# Shaping a minibinder around a helical site on translation initiation factor 5

A methionine on a loop stands out in this site, where the other residues all belong to helices. The target is a protein from an unclassified Chryseobacterium, annotated as eukaryotic translation initiation factor 5, and the sequence may be a single domain of it. Every structure and effect on binding described here comes from computation rather than experiment.

Target sequence: MSHSYLKKSQNTYDSGDVLRSNNMFNSSIHCYYYTCMQAMNHVFHIKENLTDSQIRDLSKTSESHNNAINRLVKIIGLSSRNALTVDLMKLKEKRQLADYREFLLDDDDSIESKGLCDNVMVQLNKIL

Starting binder, 64 residues: MTDEEVADLFDPEGRPKSREAFVAIMAAAGLDADFAEFLFDMPPKIIVEVLRKQGFKKIREPKQ

The predicted pose of the binder on its target:
């Protein structure tokens, strides 16, 4: 169902807060990024009438996150895409550091990532 | 996804199933497989807390 992507997004955001409260800052950042990806799937479902199967297929390649961001930019239009794209790319970079590097991120990194997530969610809610 | 299907994530001794089994069970219950892979490496108590936030409410807590 279409509302399931937004509910999953909210659940994942809350999961990030649980992880942050347990001092698992790298993991919390992963969740804040994933929150955005799930909300973007809702945008694709609603604005492009994609089925659950089509949305699943979008996430099957190593380039899927960049392709999803580019797809979203086209839906939103020129007036808002620079700010949204910047925040999404910053959050994606922090998630990459959190997942694939031996670098331990801290609470300030998690707070920043949560803030980026909040800004992205504000922009997504404007087009829903 | 039923809570009963998720209740068996840990064996009776409190140890998690294999990564493959855990991910397969969670994917069948509706959790994104990539997210399940991400969760598997966490301490079991944290996995339970996160899964409860994801809506899985009848998860058997591991003994340890």

Initially, binder helix 3 sets F35 against target C31 and Y34, and F38 against target L19, S27, H30 and C31. Binder M42 touches the loop methionine, target M24, while helix 4 runs along the target from N11 to N22. All mutations are in the binder, and each trial is compared with the running best, at first this starting design.

## Trial 1

D34L, F35W, F38H and Q54H together rank far lower. No reliable complex emerges, so the new contacts are unknown. The set replaces both phenylalanines of helix 3 and the glutamine that hydrogen-bonds to target T12 and S15, which may disturb too much at once.

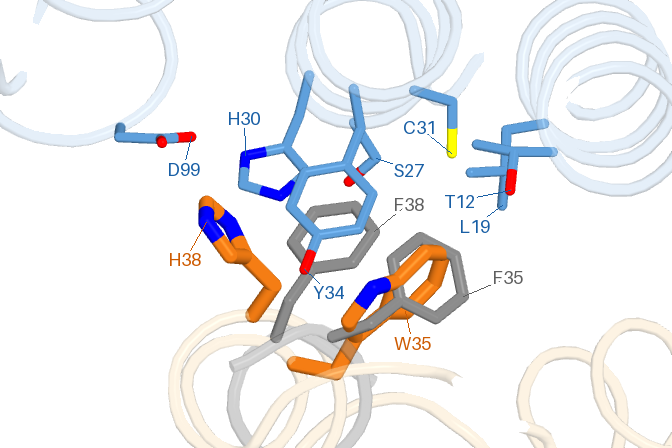
F38H and F35W laid onto the earlier pose near target L19, H30, C31 and Y34, with old side chains gray, new ones orange and target residues blue. Throughout, dashed lines are the polar contacts of just the one model drawn; the discussion ignores those that don't recur across predictions.

## Trial 2

F38R with E49D comes out far behind in the prediction, with no dependable pose. Arginine brings a long, charged chain to the spot beside target L19 and C31, while aspartate may be too short to keep binder E49's hydrogen bond to target N22.

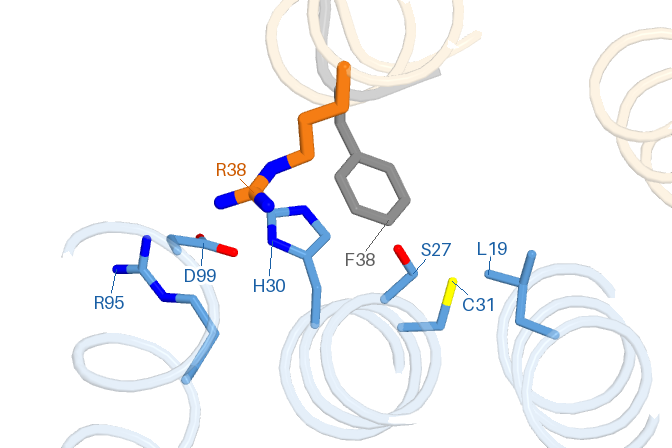
F38R laid onto the earlier pose, with target L19, S27, H30, R95 and D99.

## Trial 3

Combining F38L, M42R, V50I and Q54M is predicted to be severely damaging. The binder's placement becomes uncertain. Plausibly, arginine suits the greasy surface of target L19 and M24 poorly, and methionine cannot replace the hydrogen bonds of binder Q54.

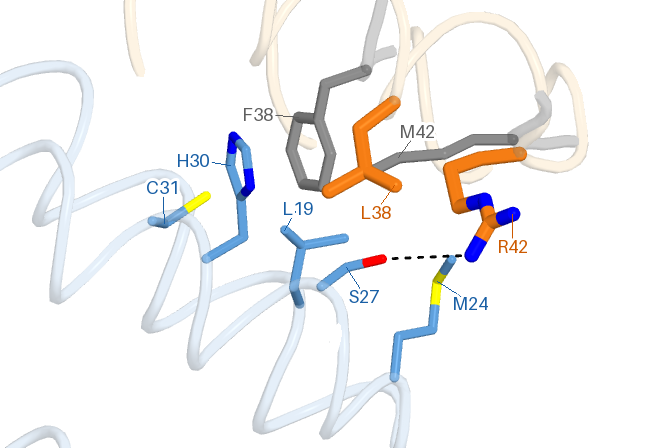
F38L and M42R beside target L19, M24, S27 and H30.

## Trial 4

F35Y and P43M rank far below the running best, yielding no trustworthy complex. Tyrosine adds a hydroxyl to the ring lying on target C31 and Y34. Binder P43 only grazes target M24, but its rigidity may help shape the loop before helix 4.

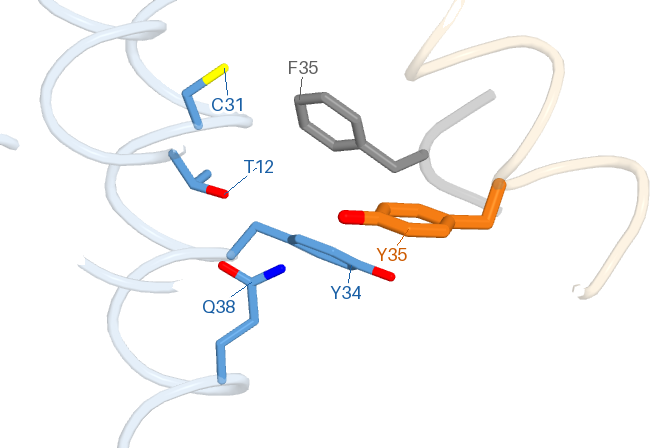
F35Y laid onto the earlier pose near target T12, C31 and Y34.

## Trial 5

With G30R, D32Y, E49K and K53L, the design falls far behind and the model cannot place it confidently. Binder G30 had a backbone hydrogen bond to target K8, and D32 a hydrogen bond to target Y34. Both may be lost, as may the fit of binder K53 beside the acidic target D14.

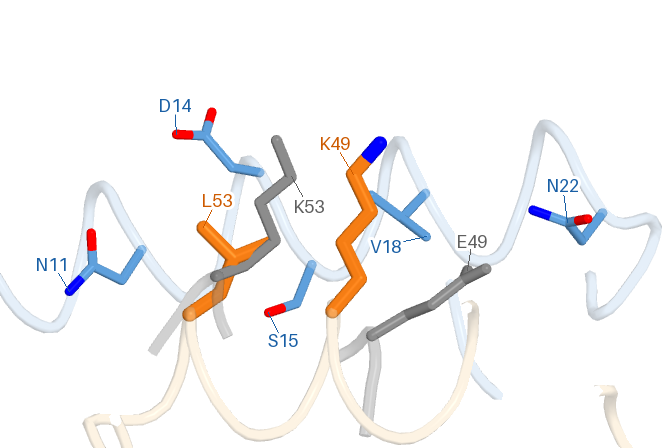
K53L and E49K alongside target D14, V18 and N22.

## Trial 6

The pair F35Y and Q54N is predicted to be heavily damaging, and its pose is unresolved. Asparagine shortens the amide that reaches target T12 and S15. Tyrosine at binder position 35 now features in two large losses, which casts suspicion on it without isolating it.

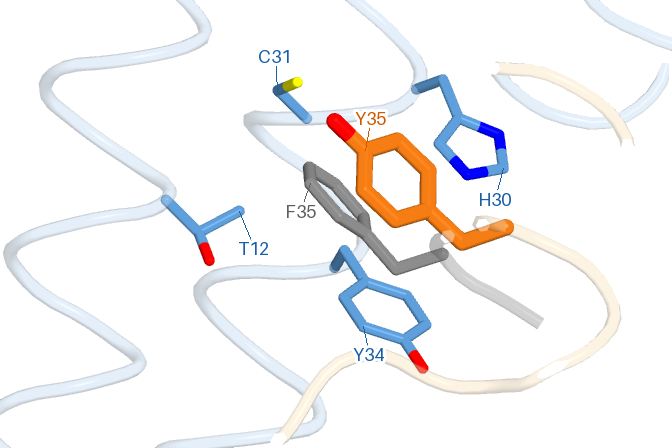
F35Y laid onto the earlier pose, facing target H30, C31 and Y34.

## Trial 7

M26L and A28E rank higher, and this design becomes the running best. Both lie in binder helix 2 and make no lasting contact with the target before or after. The contacts do not explain the gain; an effect on the binder's own fold is one possibility.

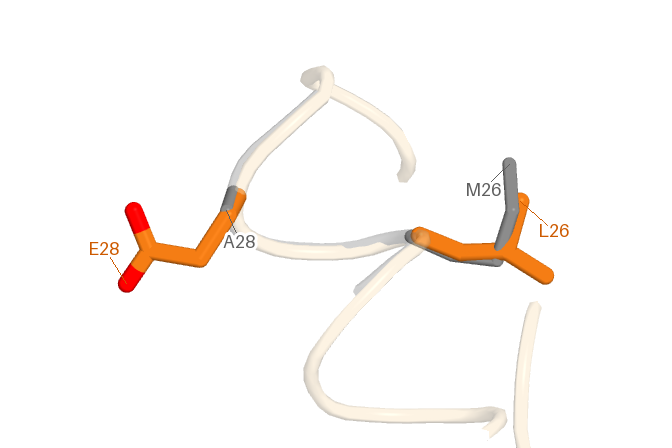
M26L and A28E, with no target residue close enough to be drawn.

## Trial 8

D32E, I46V and Q54N come out ahead in the prediction and are carried forward. The longer binder E32 trades a hydrogen bond to target Y34 for a salt bridge with target K8. Binder V46 still rests on target N22 and M24, while N54 keeps only the bond to target S15.

Binder P43 and V50 gain contact with target M24 and V18, respectively, as binder F35 eases away from target C31 and Y34. The credit is shared, but Q54N can evidently belong to a better design, which points further toward F35Y in trial 6.

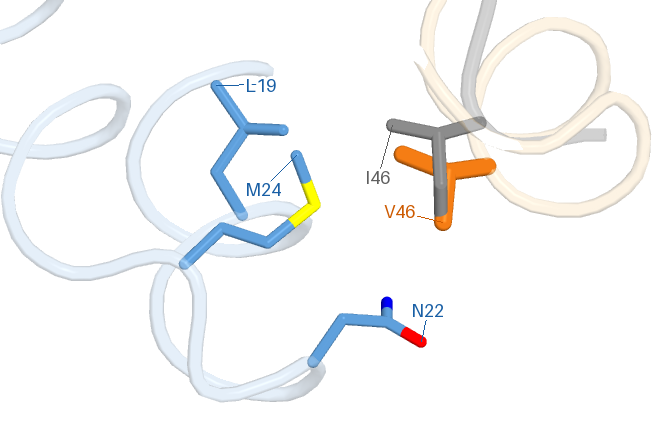
I46V next to target L19, N22 and M24.

## Trial 9

F38W, P43K and V46I rank much lower, without a credible pose. Tryptophan may be too bulky for the space between target L19 and H30, and lysine removes the proline now resting on target M24. V46I merely restores the starting residue.

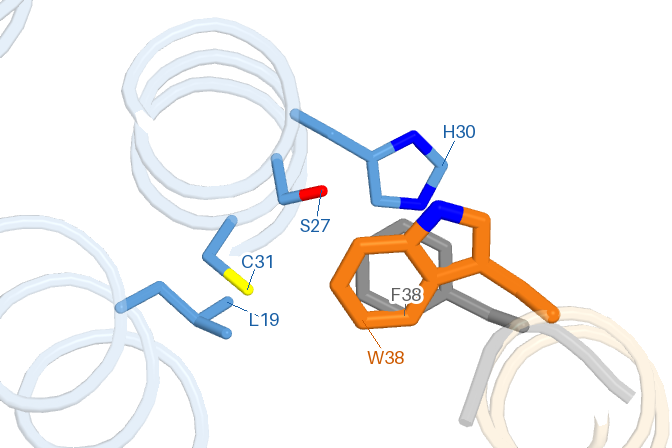
F38W among target L19, S27, H30 and C31.

## Trial 10

The prediction puts E32M, M42W, V46I and K53S far behind, and gives no firm placement. Methionine cannot form the salt bridge with target K8, tryptophan could crowd target L19 and M24, and serine probably falls short of target D14 and V18.

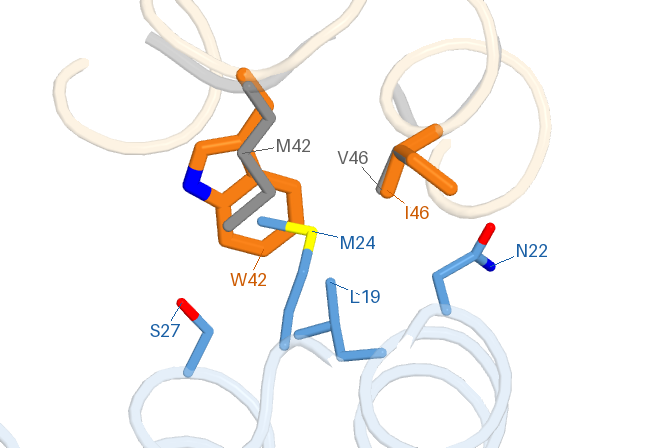
M42W and V46I laid onto the earlier pose near target L19, N22 and M24.

## Trial 11

E32I, F35L, F38I and E49L are predicted to be strongly damaging. Here the new contacts can be read. Binder I32 lies on target Y34 and Q38 without the salt bridge, and L49 stays on target V18 without the hydrogen bond to N22. Binder L35 touches target C31, but I38 retains only target H30.

Binder D34 gains a hydrogen bond to target Y34, yet swapping polar anchors and broad ring contacts for aliphatic chains seems to cost much more.

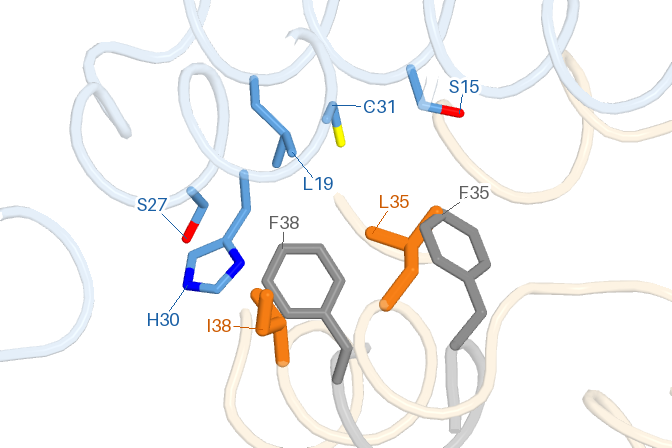
F38I and F35L with target L19, S27, H30 and C31.

## Trial 12

F38L, M42S and E49N rank lower, and the pose shifts. Binder L38 moves toward target N26, S27 and R101, S42 loses target L19, and N49 no longer bonds to target N22. Binder E32 exchanges its salt bridge for a hydrogen bond to target H30, while P43 and V46 leave target M24.

The shift also brings like charges together, binder R19 near target R101 and binder D34 near target D99, which may add to the penalty.

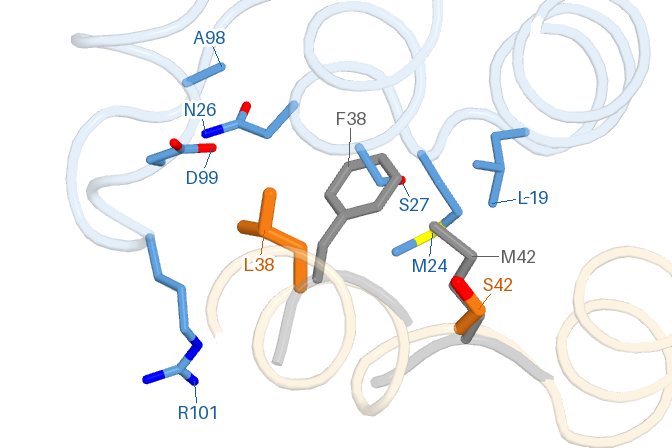
F38L and M42S, with the old binder laid onto the new pose, near target M24, N26, S27 and R101.

## Trial 13

Introducing E32D, E49R, K53R and N54Y leaves the design far behind in the prediction. No convincing complex forms. Aspartate shortens the reach toward target K8, while helix 4 takes on larger side chains that may not fit along target S15, V18 and N22.

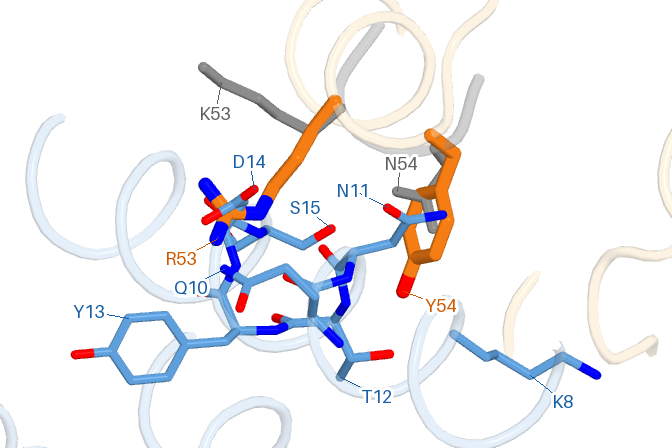
K53R and N54Y laid onto the earlier pose beside target N11, T12, D14 and S15.

## Trial 14

E32D, F35W, K53R and N54Q also rank far lower, with the pose in doubt. Two of these restore starting residues. Of the others, tryptophan enlarges a ring that only brushes target S15 and C31, and arginine keeps lysine's charge but may sit less well against target D14 and V18.

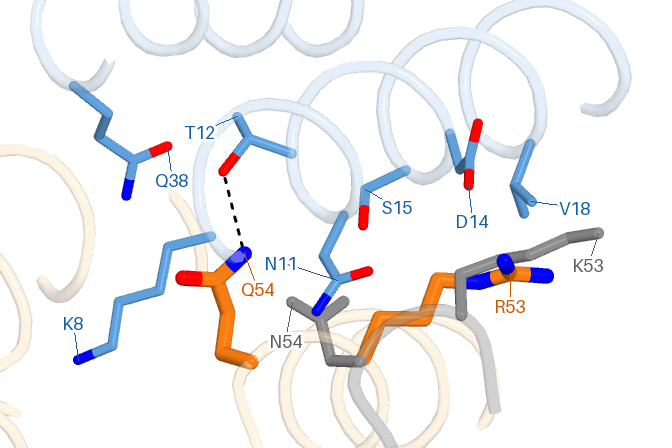
K53R and N54Q near target N11, D14, S15 and V18.

## Trial 15

M1V, I25T, F38Q and E49Q are predicted to be advantageous, giving a new running best. The first two have no persistent target contact. Binder Q38 replaces the ring's packing with hydrogen bonds to target S27 and D99, and Q49 keeps the contact with target V18 and the bond to N22.

Binder E32 gives up its salt bridge and bonds to target H30, the backbone of binder G30 bonds to target K8, and binder F35 settles onto target S15. A neutral amide may suit the polar residues around binder position 38, although F38Q is not tested alone.

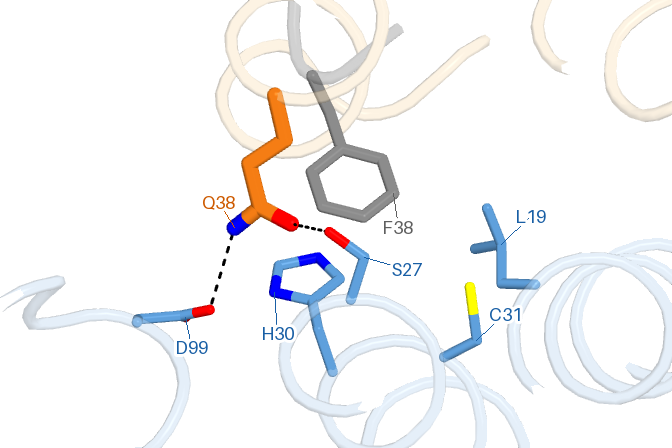
F38Q with target L19, S27, H30, C31 and D99.

## Trial 16

F35I with Q49R drops far down the ranking, and no secure pose remains. Binder F35 had been lying against target S15, L19, H30 and C31, where isoleucine's branch near the backbone may fit awkwardly. Arginine could also disrupt the hydrogen bond to target N22.

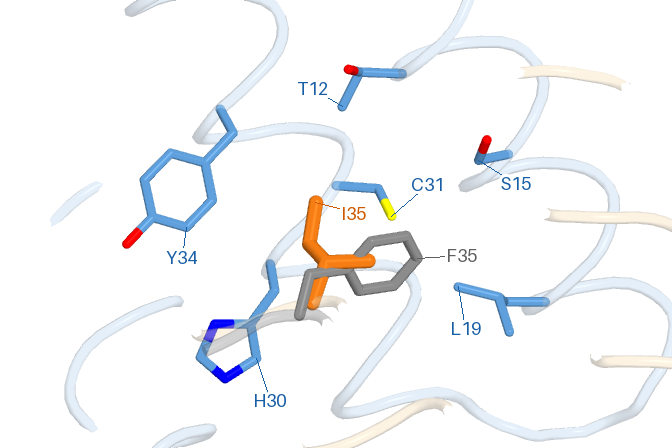
F35I beside target S15, L19, H30 and C31.

## Trial 17

F35L, Q38I and R60K come out behind in the prediction. Binder L35 keeps only target C31, and I38 rests on target H30 but cannot hydrogen-bond to S27 or D99. Binder G30 loses its backbone bond to target K8, while position 60 stays clear of the target.

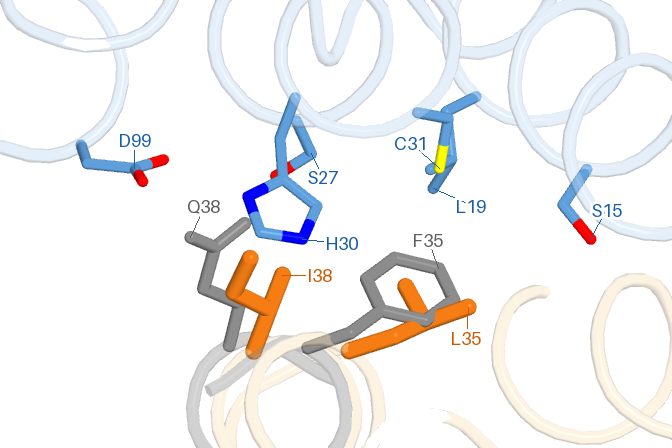
F35L and Q38I near target S27, H30, C31 and D99.

## Trial 18

F35L and I59L rank higher and are both kept. Binder L35 again touches only target C31, and position 59 has no stable target contact, so the contacts leave the gain unexplained. Because F35L appears in both this trial and the previous one, the earlier loss more likely reflects Q38I, though R60K and I59L also differ.

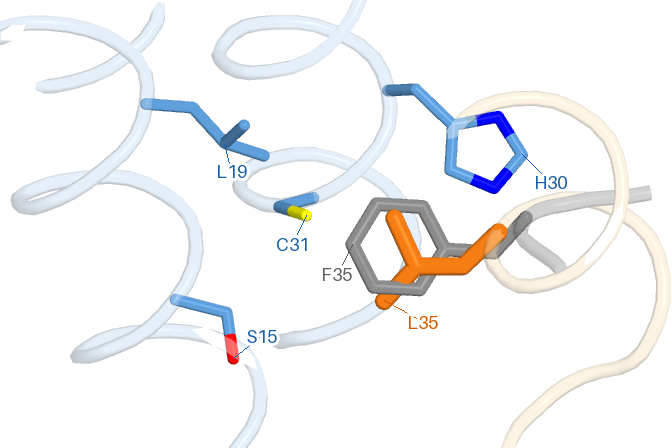
F35L facing target S15, L19, H30 and C31.

## Trial 19

E32D with M42A is predicted to be very damaging. Binder D32 keeps the hydrogen bond to target H30 but no longer lies against Y34. Binder A42 still touches target M24 but loses L19, and binder P43 slips off M24. Added contact between binder Q38 and target S27 does not compensate, suggesting that reach matters at one or both mutated positions.

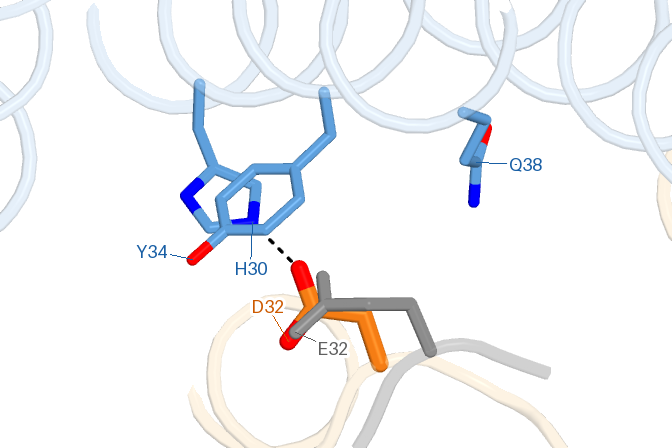
E32D with target H30, Y34 and Q38.

## What the predictions favor

The best design overall comes from trial 18 and ranks far above the start, with a confidently predicted interface. It carries M1V, I25T, M26L, A28E, D32E, F35L, F38Q, I46V, E49Q, Q54N and I59L.

Final binder: VTDEEVADLFDPEGRPKSREAFVATLAEAGLEADLAEQLFDMPPKVIVQVLRKNGFKKLREPKQ

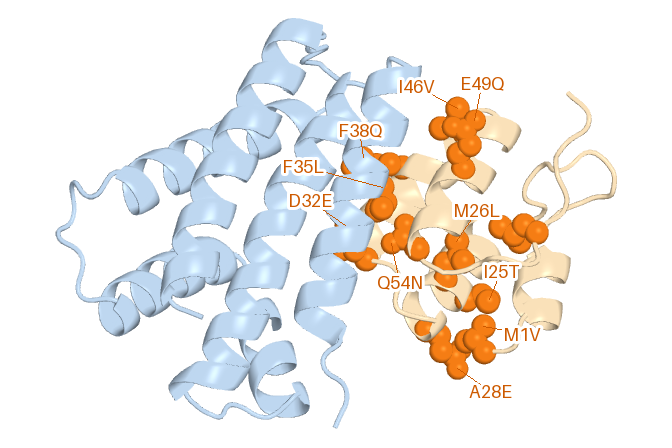
The whole final complex, with the target pale blue, the binder pale orange and side chains that differ from the start as orange spheres.

Since mutations always came in groups, preferences at single positions remain inferences. The predictions favor a hydrophobic center of moderate bulk: binder L35 on target C31, M42 on target L19 and M24, P43 on target M24, V46 on target N22, and V50 on target V18 and L19.

Around that center, they favor polar side chains of suitable length. Binder E32 reaches target H30 and Y34, Q38 bonds to target S27 and D99, Q49 to target N22, and N54 to target S15, while binder K53 lies along target D14 and V18.

Changes to avoid, judging by the groups that ranked lower, include tyrosine, tryptophan or isoleucine at binder position 35, and aliphatic, charged or larger aromatic residues at 38. The same goes for shortened or positively charged side chains at 49, and for replacing M42, P43 or K53. This target appears to want compact nonpolar contacts bordered by well-placed hydrogen bonds.